Interviewer: The target is the IrrE N-terminal-like domain-containing protein from Clostridia.

Target sequence: MNKLFDIYADLHEAGVRMFDCEVGFAKAVTVELDDQFAVFIDPSQLSDSAEEACVVAHEAGHIMTGATHRVDSPLDLITRHERRAERWAIERLLPFDELCCALRAGIREPWELAEHFNLPPEFVVRALHFYQETRGFLCSQTEARNVLAFFGHVDI

Starting minibinder sequence: MKTVETFSELFDAFKLLYERIVEENPDADEDSPLVGSGELIYGGKKIRVNMVIYKDNTVHIKIEILN

Co-folded model of the target and the binder:
């Protein structure tokens, strides 16, 4: 399953213009004018499709949640907007039900999950911490015990 | 105030603003995005470029047309 193609489709449906270009100073630039968005991706700044997926999902998260701001926005509002965008990206790239299925199938180390989902390991670690915080112990008493043991491995 | 005529020149202006924001915030908290703004004339219109630089080095720009 190619989550990146799904995100590009979401952006297209939302009317967002997407461009590949040599930005140079950044991996991606999202430009907003009124209610219109253009996203410029610099492929030369991205190491692989896993990183591209994370970058694109992060920009999409800002657009889809309306989590944009001005330079004079309070830092706490900027932080909340970043958290909303990150949540959107995590739930889109590493859905909780798919994570649980992978864990039950014995795919448990961050590097194994990263390969399975085609995502950077550091993103997987952030996603696991996010779900630990937002979902607590992940459902049943048996699953909670397995998750606690598993999270002991991701503290690295 | 800088006047730019082409989209390529506009992107060069974005780069200069980016560099200024980074230079002005050498001790910024790694977890907090950097913010700043600049004004220029593009297509005969005065615009404000509001820039946010995220820690993963992605950038969000909000353009406002000024009167």
């Amino acid at each position: 399953m190619n989550k990146l193609f799904d995100i590009y489709a979401d952006l297209h449906e939302a009317g967002v213009r997407m461009f590949d270009c040599e930005v140079g100073f950044a991996k991606a630039v999202t430009v907003e004018l009124d209610d219109q968005f253009a996203v410029f991706i610099d492929p030369s700044q991205l190491s692989d499709s896993a990183e591209e997926a994370c970058v694109v999902a992060h920009e999409a998260g800002h657009i889809m949640t309306g989590a944009t701001h001005r330079v004079d926005s309070p830092l706490d509002l900027i932080t909340r907007h970043e958290r909303r965008a990150e949540r959107w990206a995590i739930e889109r790239l590493l859905p909780f039900d798919e994570l649980c299925c992978a864990l039950r199938a014995g795919i448990r180390e961050p590097w194994e999950l990263a390969e399975h989902f085609n995502l950077p390991p550091e993103f997987v670690v952030r996603a696991l911490h996010f779900y630990q915080e937002t979902r607590g112990f992940l459902c049943s008493q048996t699953e909670a015990r397995n998750v606690l043991a598993f999270f002991g491995h991701v503290d690295i | 105030m800088k006047t730019v005529e082409t989209f390529s020149e506009l992107f060069d202006a974005f780069k200069l603003l980016y560099e200024r924001i980074v230079e002005e915030n050498p001790d910024a908290d790694e977890d907090s995005p950097l913010v700043g703004s600049g004004e220029l004339i593009y297509g005969g219109k005065k615009i404000r470029v509001n820039m946010v630089i995220y820690k993963d080095n992605t950038v969000h720009i909000k353009i406002e047309i000024l009167n």

Designer: All structures and outcomes here come from comparing computed predictions, not from measurements.

Interviewer: The first round changes the binder's F to L at position 14, D to N at position 56, N to S at position 57 and I to K at position 61. What happens?

Designer: Predicted binding is far weaker, with no reliable placement of the binder. Its I61 originally rests against target V29 and V31, so a charge there may be costly, though the edits aren't tested separately.

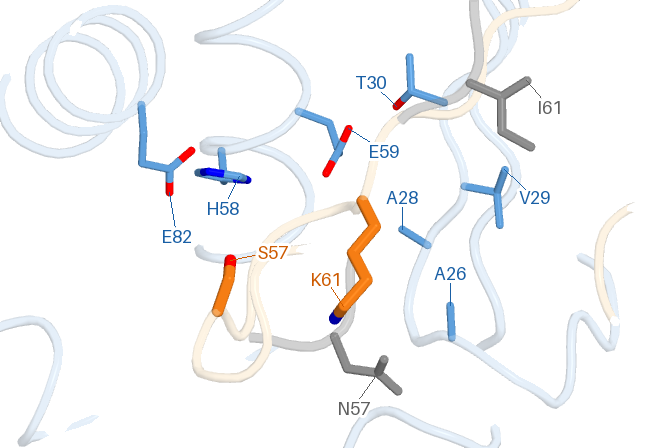
I to K at position 61 and N to S at position 57, overlaid on the earlier pose near target A26 and V29, with old side chains gray, new ones orange and target residues blue. Here and below, any dashes link polar atoms that lie close in one sampled model; the text follows the consensus of the predictions, so the two can differ.

Interviewer: What about F to L at position 11, F to V at position 14, N to Q at position 57 and I to T at position 61?

Designer: They are expected to hurt badly. Binder T61 keeps the backbone hydrogen bonds to target T30 and E32 but loses the packing against V29 and V31, while binder L11 only grazes target F25. Pairing the strands may not suffice without nonpolar contact.

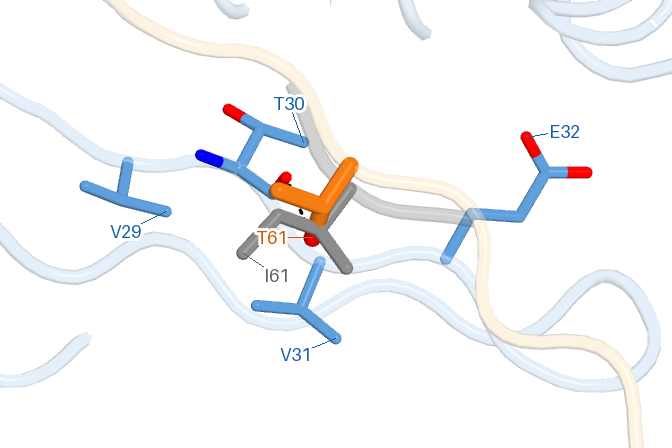
I to T at position 61, beside target V29 through E32.

Interviewer: And F to Y at position 11, R to E at position 48, T to H at position 58 and V to G at position 59?

Designer: Predicted affinity is much lower, and the binder's placement is uncertain. Glycine removes a side chain that meets target A26 and V29, and its flexibility could loosen the binder's pairing strand.

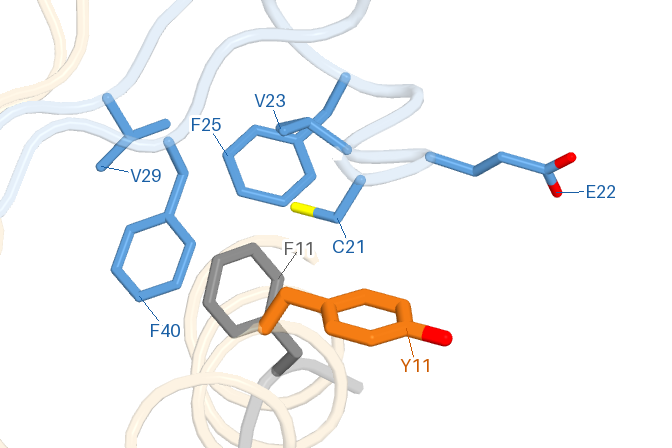
F to Y at position 11, near target V23, F25 and F40.

Interviewer: Take F to Y at position 14, V to Y at position 52, N to D at position 57 and E to K at position 64.

Designer: These are predicted to be tolerated, without gain. Binder Y52 adds a hydrogen bond to target R70's backbone, perhaps offsetting the loss of a salt bridge to R70 and of hydrogen bonds to target F25.

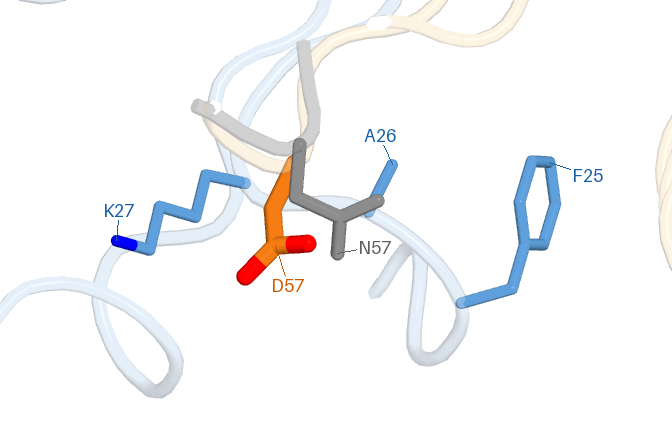
N to D at position 57, with target F25, A26 and K27.

Interviewer: How do F to M at position 11, P to V at position 33, Y to R at position 54 and H to F at position 60 fare?

Designer: Predicted binding is about the same. Binder R54 forms salt bridges with target E59 and E82, and binder F60 packs more broadly, but M11 retains only target F25. Gains and losses may cancel.

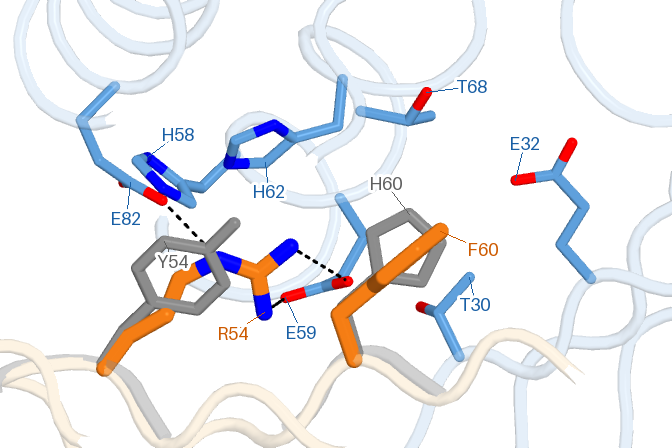
Y to R at position 54 and H to F at position 60, among target T30, E59 and E82.

Interviewer: Next come G to V at position 36, S to Y at position 37, Y to N at position 54 and V to Q at position 59.

Designer: This is expected to be a far weaker binder. No dependable complex emerges to explain why, though polar glutamine may suit target A26 and V29 poorly.

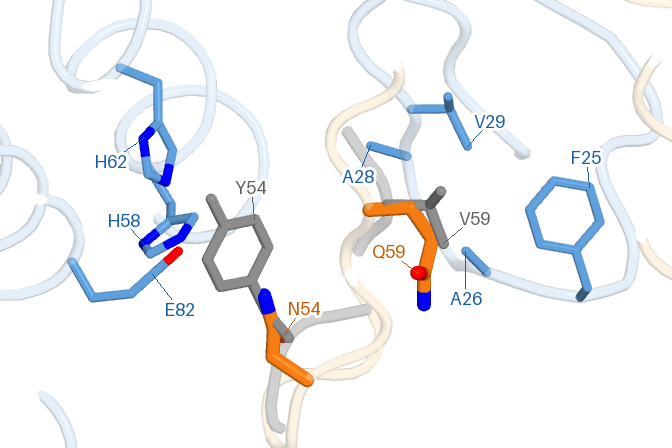
V to Q at position 59 and Y to N at position 54, near target A26, V29 and H62.

Interviewer: What follows from F to K at position 11, S to Q at position 37, R to K at position 48 and N to G at position 50?

Designer: Predicted affinity hardly moves. Binder K11 trades aromatic packing for a hydrogen bond to target E22's backbone, and binder K48 meets target V71 where arginine sat near the like-charged R70. The ring at 11 appears dispensable in this combination.

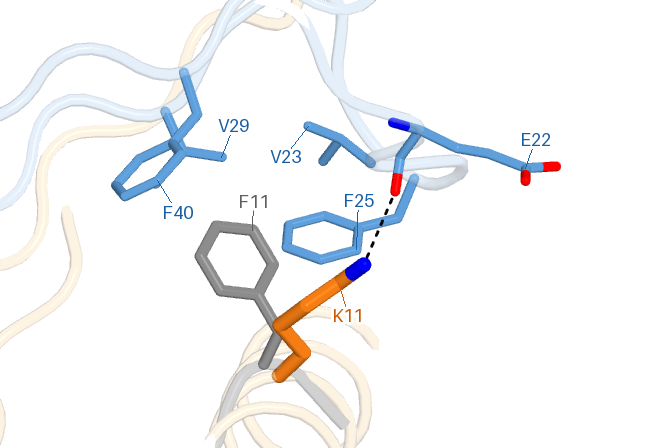
F to K at position 11, with target E22, F25 and F40.

Interviewer: Consider F to V at position 14, D to H at position 56, N to I at position 57 and I to H at position 63.

Designer: They are predicted to be very damaging. Binder I57 loses the hydrogen bonds to target F25 and K27, and binder H63 loses target V31 and the backbone bond to E32. The strand pairing seems to fray at both ends. The starting sequence remains the best design so far.

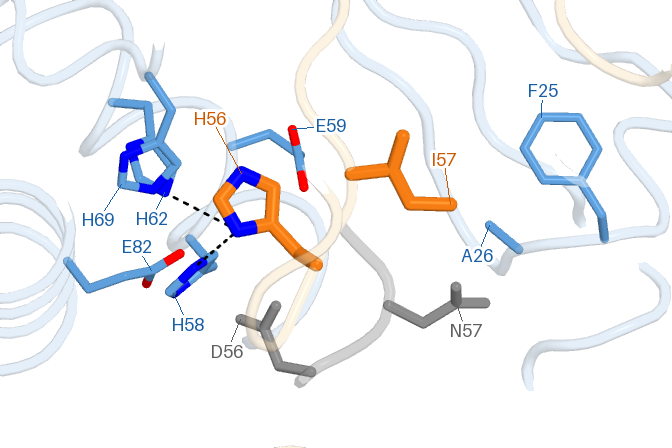
N to I at position 57 and D to H at position 56, with the old binder overlaid on the new pose near target F25, A26 and H58.

Interviewer: And P to I at position 33, S to E at position 37, N to E at position 50 and D to I at position 56?

Designer: Predicted binding is stronger, and all four edits carry forward. Binder I56 settles against target V55 and H58, where aspartate made little contact. Binder I33 reaches target E82 as well as I78, and both glutamates lie against target V71. The added packing plausibly helps, but no single edit can be credited.

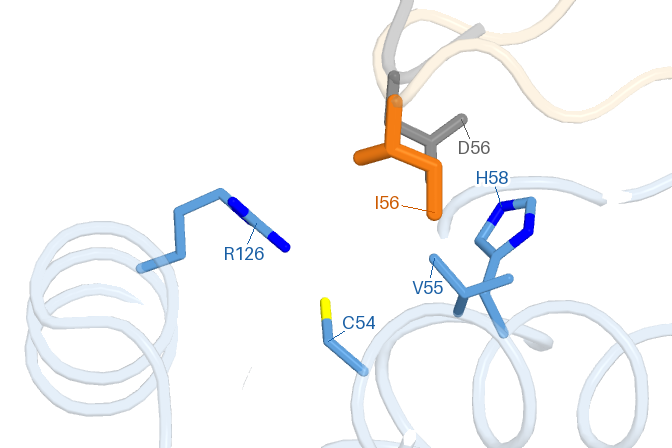
D to I at position 56, beside target V55 and H58.

Interviewer: On that design, what about F to L at position 7, F to L at position 14, Y to F at position 18 and N to Q at position 57?

Designer: Predicted affinity is lower. Binder L7 scarcely reaches target F40, and binder F18 and Q57 lack the hydrogen bonds to target F25's backbone. Those bonds also vanish in the tolerated fourth round, so they are probably not the whole explanation.

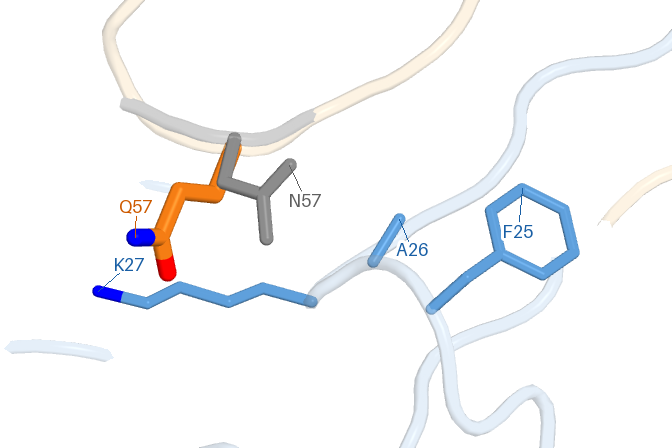
N to Q at position 57, with target F25, A26 and K27.

Interviewer: Then F to Y at position 11, M to I at position 51, I to F at position 63 and I to M at position 65?

Designer: A much weaker binder is expected. Binder F63 keeps isoleucine's contacts, but Y11 loses target V29 and F40, and binder M65 only brushes target L33. Thinner coverage of this nonpolar surface may be responsible.

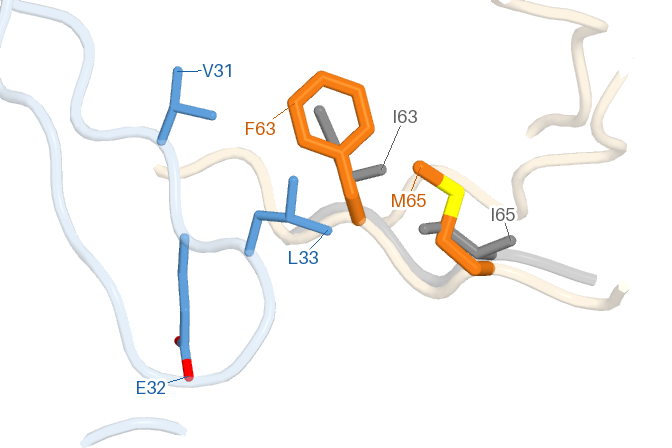
I to F at position 63 and I to M at position 65, along target V31, E32 and L33.

Interviewer: How about I to N at position 33, Y to L at position 54, K to Q at position 55 and V to F at position 59?

Designer: That set is expected to hurt greatly. Binder F59 gains target F25 and V29 while binder Y18 loses F25, suggesting that the new ring crowds it out. Binder L54 also gives up target H58 and H62.

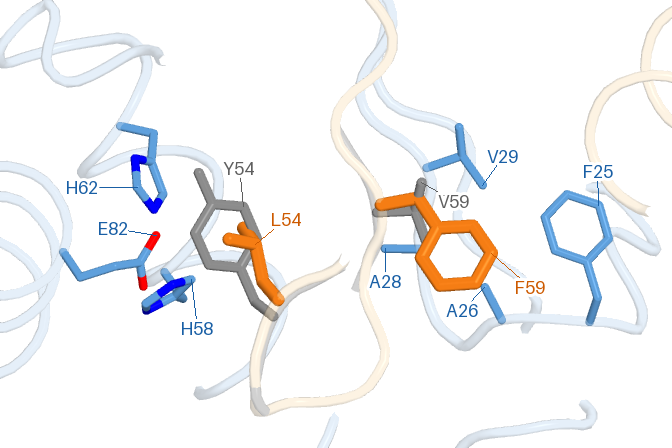
V to F at position 59 and Y to L at position 54, near target F25, V29 and H62.

Interviewer: Take F to W at position 11, G to V at position 36, V to I at position 59 and I to K at position 63.

Designer: Predicted binding is far weaker, with no trustworthy arrangement of the complex. One possible cause is lysine's charge where the binder's isoleucine covered target V31 and L33.

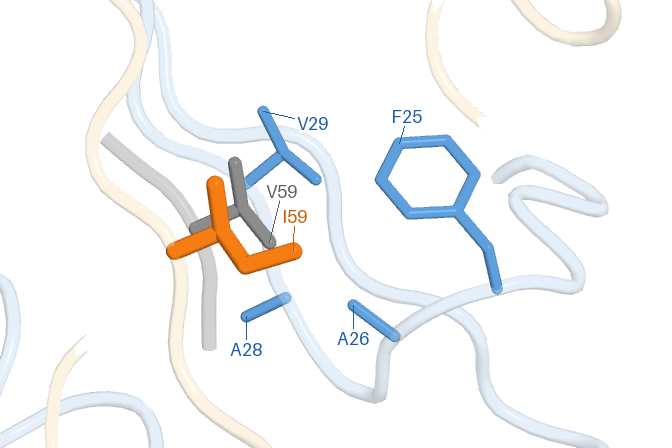
V to I at position 59, with target F25, A26 and V29.

Interviewer: What comes of K to Y at position 15, Y to F at position 18, Y to D at position 54 and V to A at position 59?

Designer: They are predicted to be damaging. Binder D54 hydrogen bonds to target H58 but sits near the acidic E59 and E82, which probably repel it. Binder A59 keeps its backbone bonds yet no longer reaches target A26.

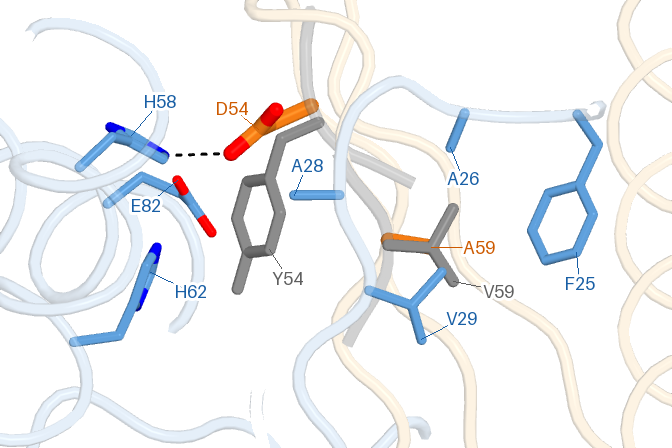
V to A at position 59 and Y to D at position 54, near target A26, H58 and E82.

Interviewer: And F to V at position 7, K to E at position 15, Y to N at position 54 and K to V at position 62?

Designer: Predicted affinity is essentially unchanged. Binder N54 bonds to target H58 without aspartate's charge, and binder V62 removes a positive charge near target R70. That may compensate for binder V7 losing target F40.

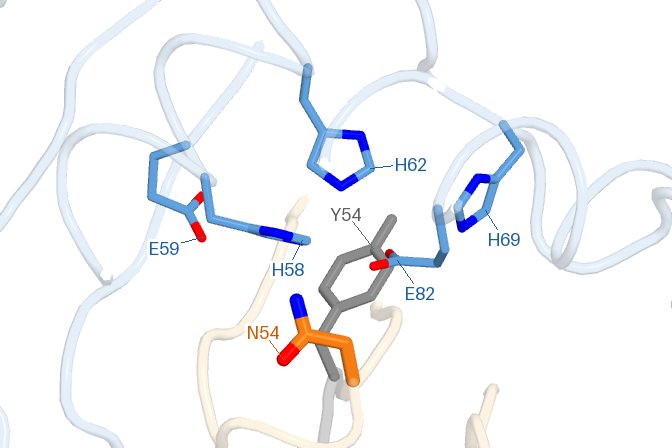
Y to N at position 54, among target H58, H62 and E82.

Interviewer: Consider E to D at position 37, E to A at position 50, I to K at position 56 and V to I at position 59.

Designer: These are predicted to be tolerated, leaving the ninth round's sequence the best design so far. Binder K56 exchanges packing for a salt bridge with target E122, though near the positive R126. Binder I59 adds contact with target F25 and V29, so a slightly larger branched side chain seems to fit.

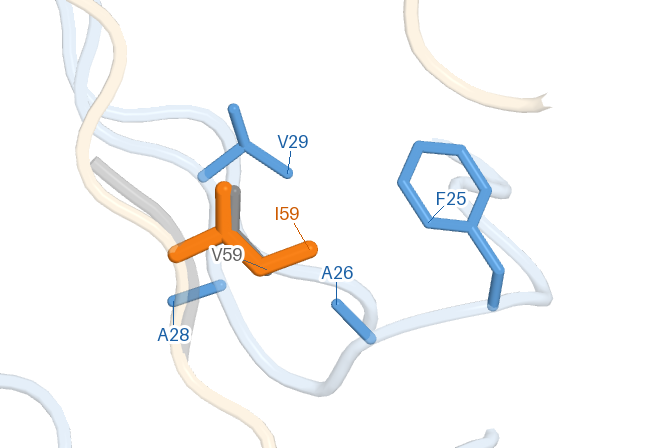
V to I at position 59, beside target F25, A26 and V29.

Interviewer: What about V to A at position 4, K to R at position 15, V to T at position 52 and E to T at position 64?

Designer: Together they are expected to help, and they are kept. Binder T52, shaped like valine but bearing a hydroxyl, hydrogen bonds to target H69, and binder E50 gains a bond to target V71's backbone. These bonds may explain the gain, since binder R15 lies against target F25 as lysine did, and binder A4 and T64 make no lasting contact.

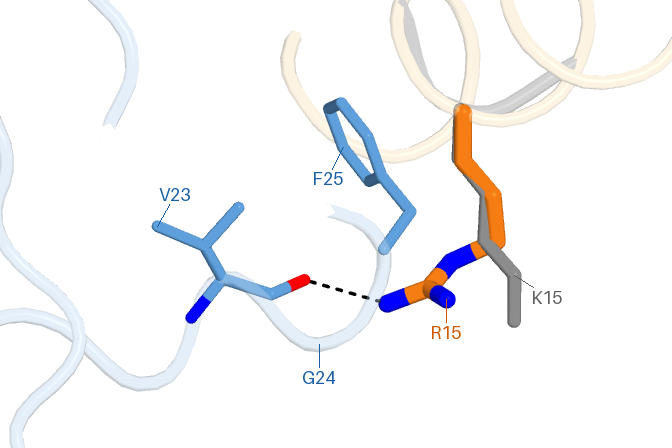
K to R at position 15, near target V23, G24 and F25.

Interviewer: Which design is best overall?

Designer: The one combining the ninth and seventeenth rounds, confidently modelled and predicted to bind more strongly than the start: MKTAETFSELFDAFRLLYERIVEENPDADEDSILVGEGELIYGGKKIRVEMTIYKINTVHIKITILN

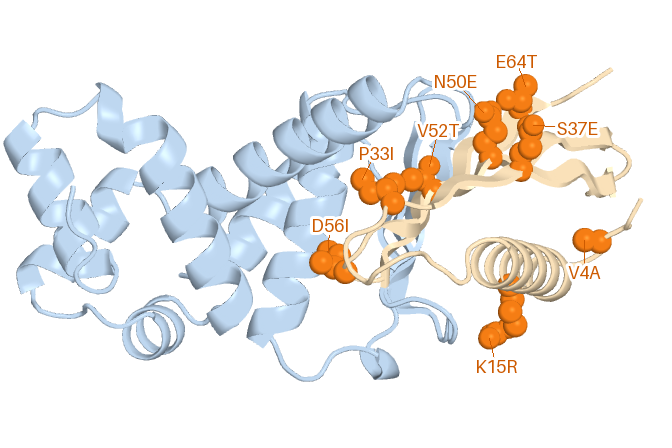
The final complex, with the target pale blue, the binder pale orange and side chains that differ from the start as orange spheres.

Interviewer: So what does this target want from a binder?

Designer: The predictions favor a binder strand, positions 57 to 63, paired with the backbone of target K27 to E32, with valine or isoleucine at 59 and isoleucine at 61 and 63 covering nonpolar residues. They also favor isoleucines at binder 33 and 56 against the target's helices, and hydrogen-bonding side chains at 50 and 52 facing target V71 and H69. The binder's helix covers target F25 and F40 but accepts more variety.

Since edits come in groups, each preference is an inference. The likely things to avoid in the binder are polar or charged side chains at 61 and 63, tiny, polar or aromatic ones at 59, and a negative charge at 54 beside target E59 and E82.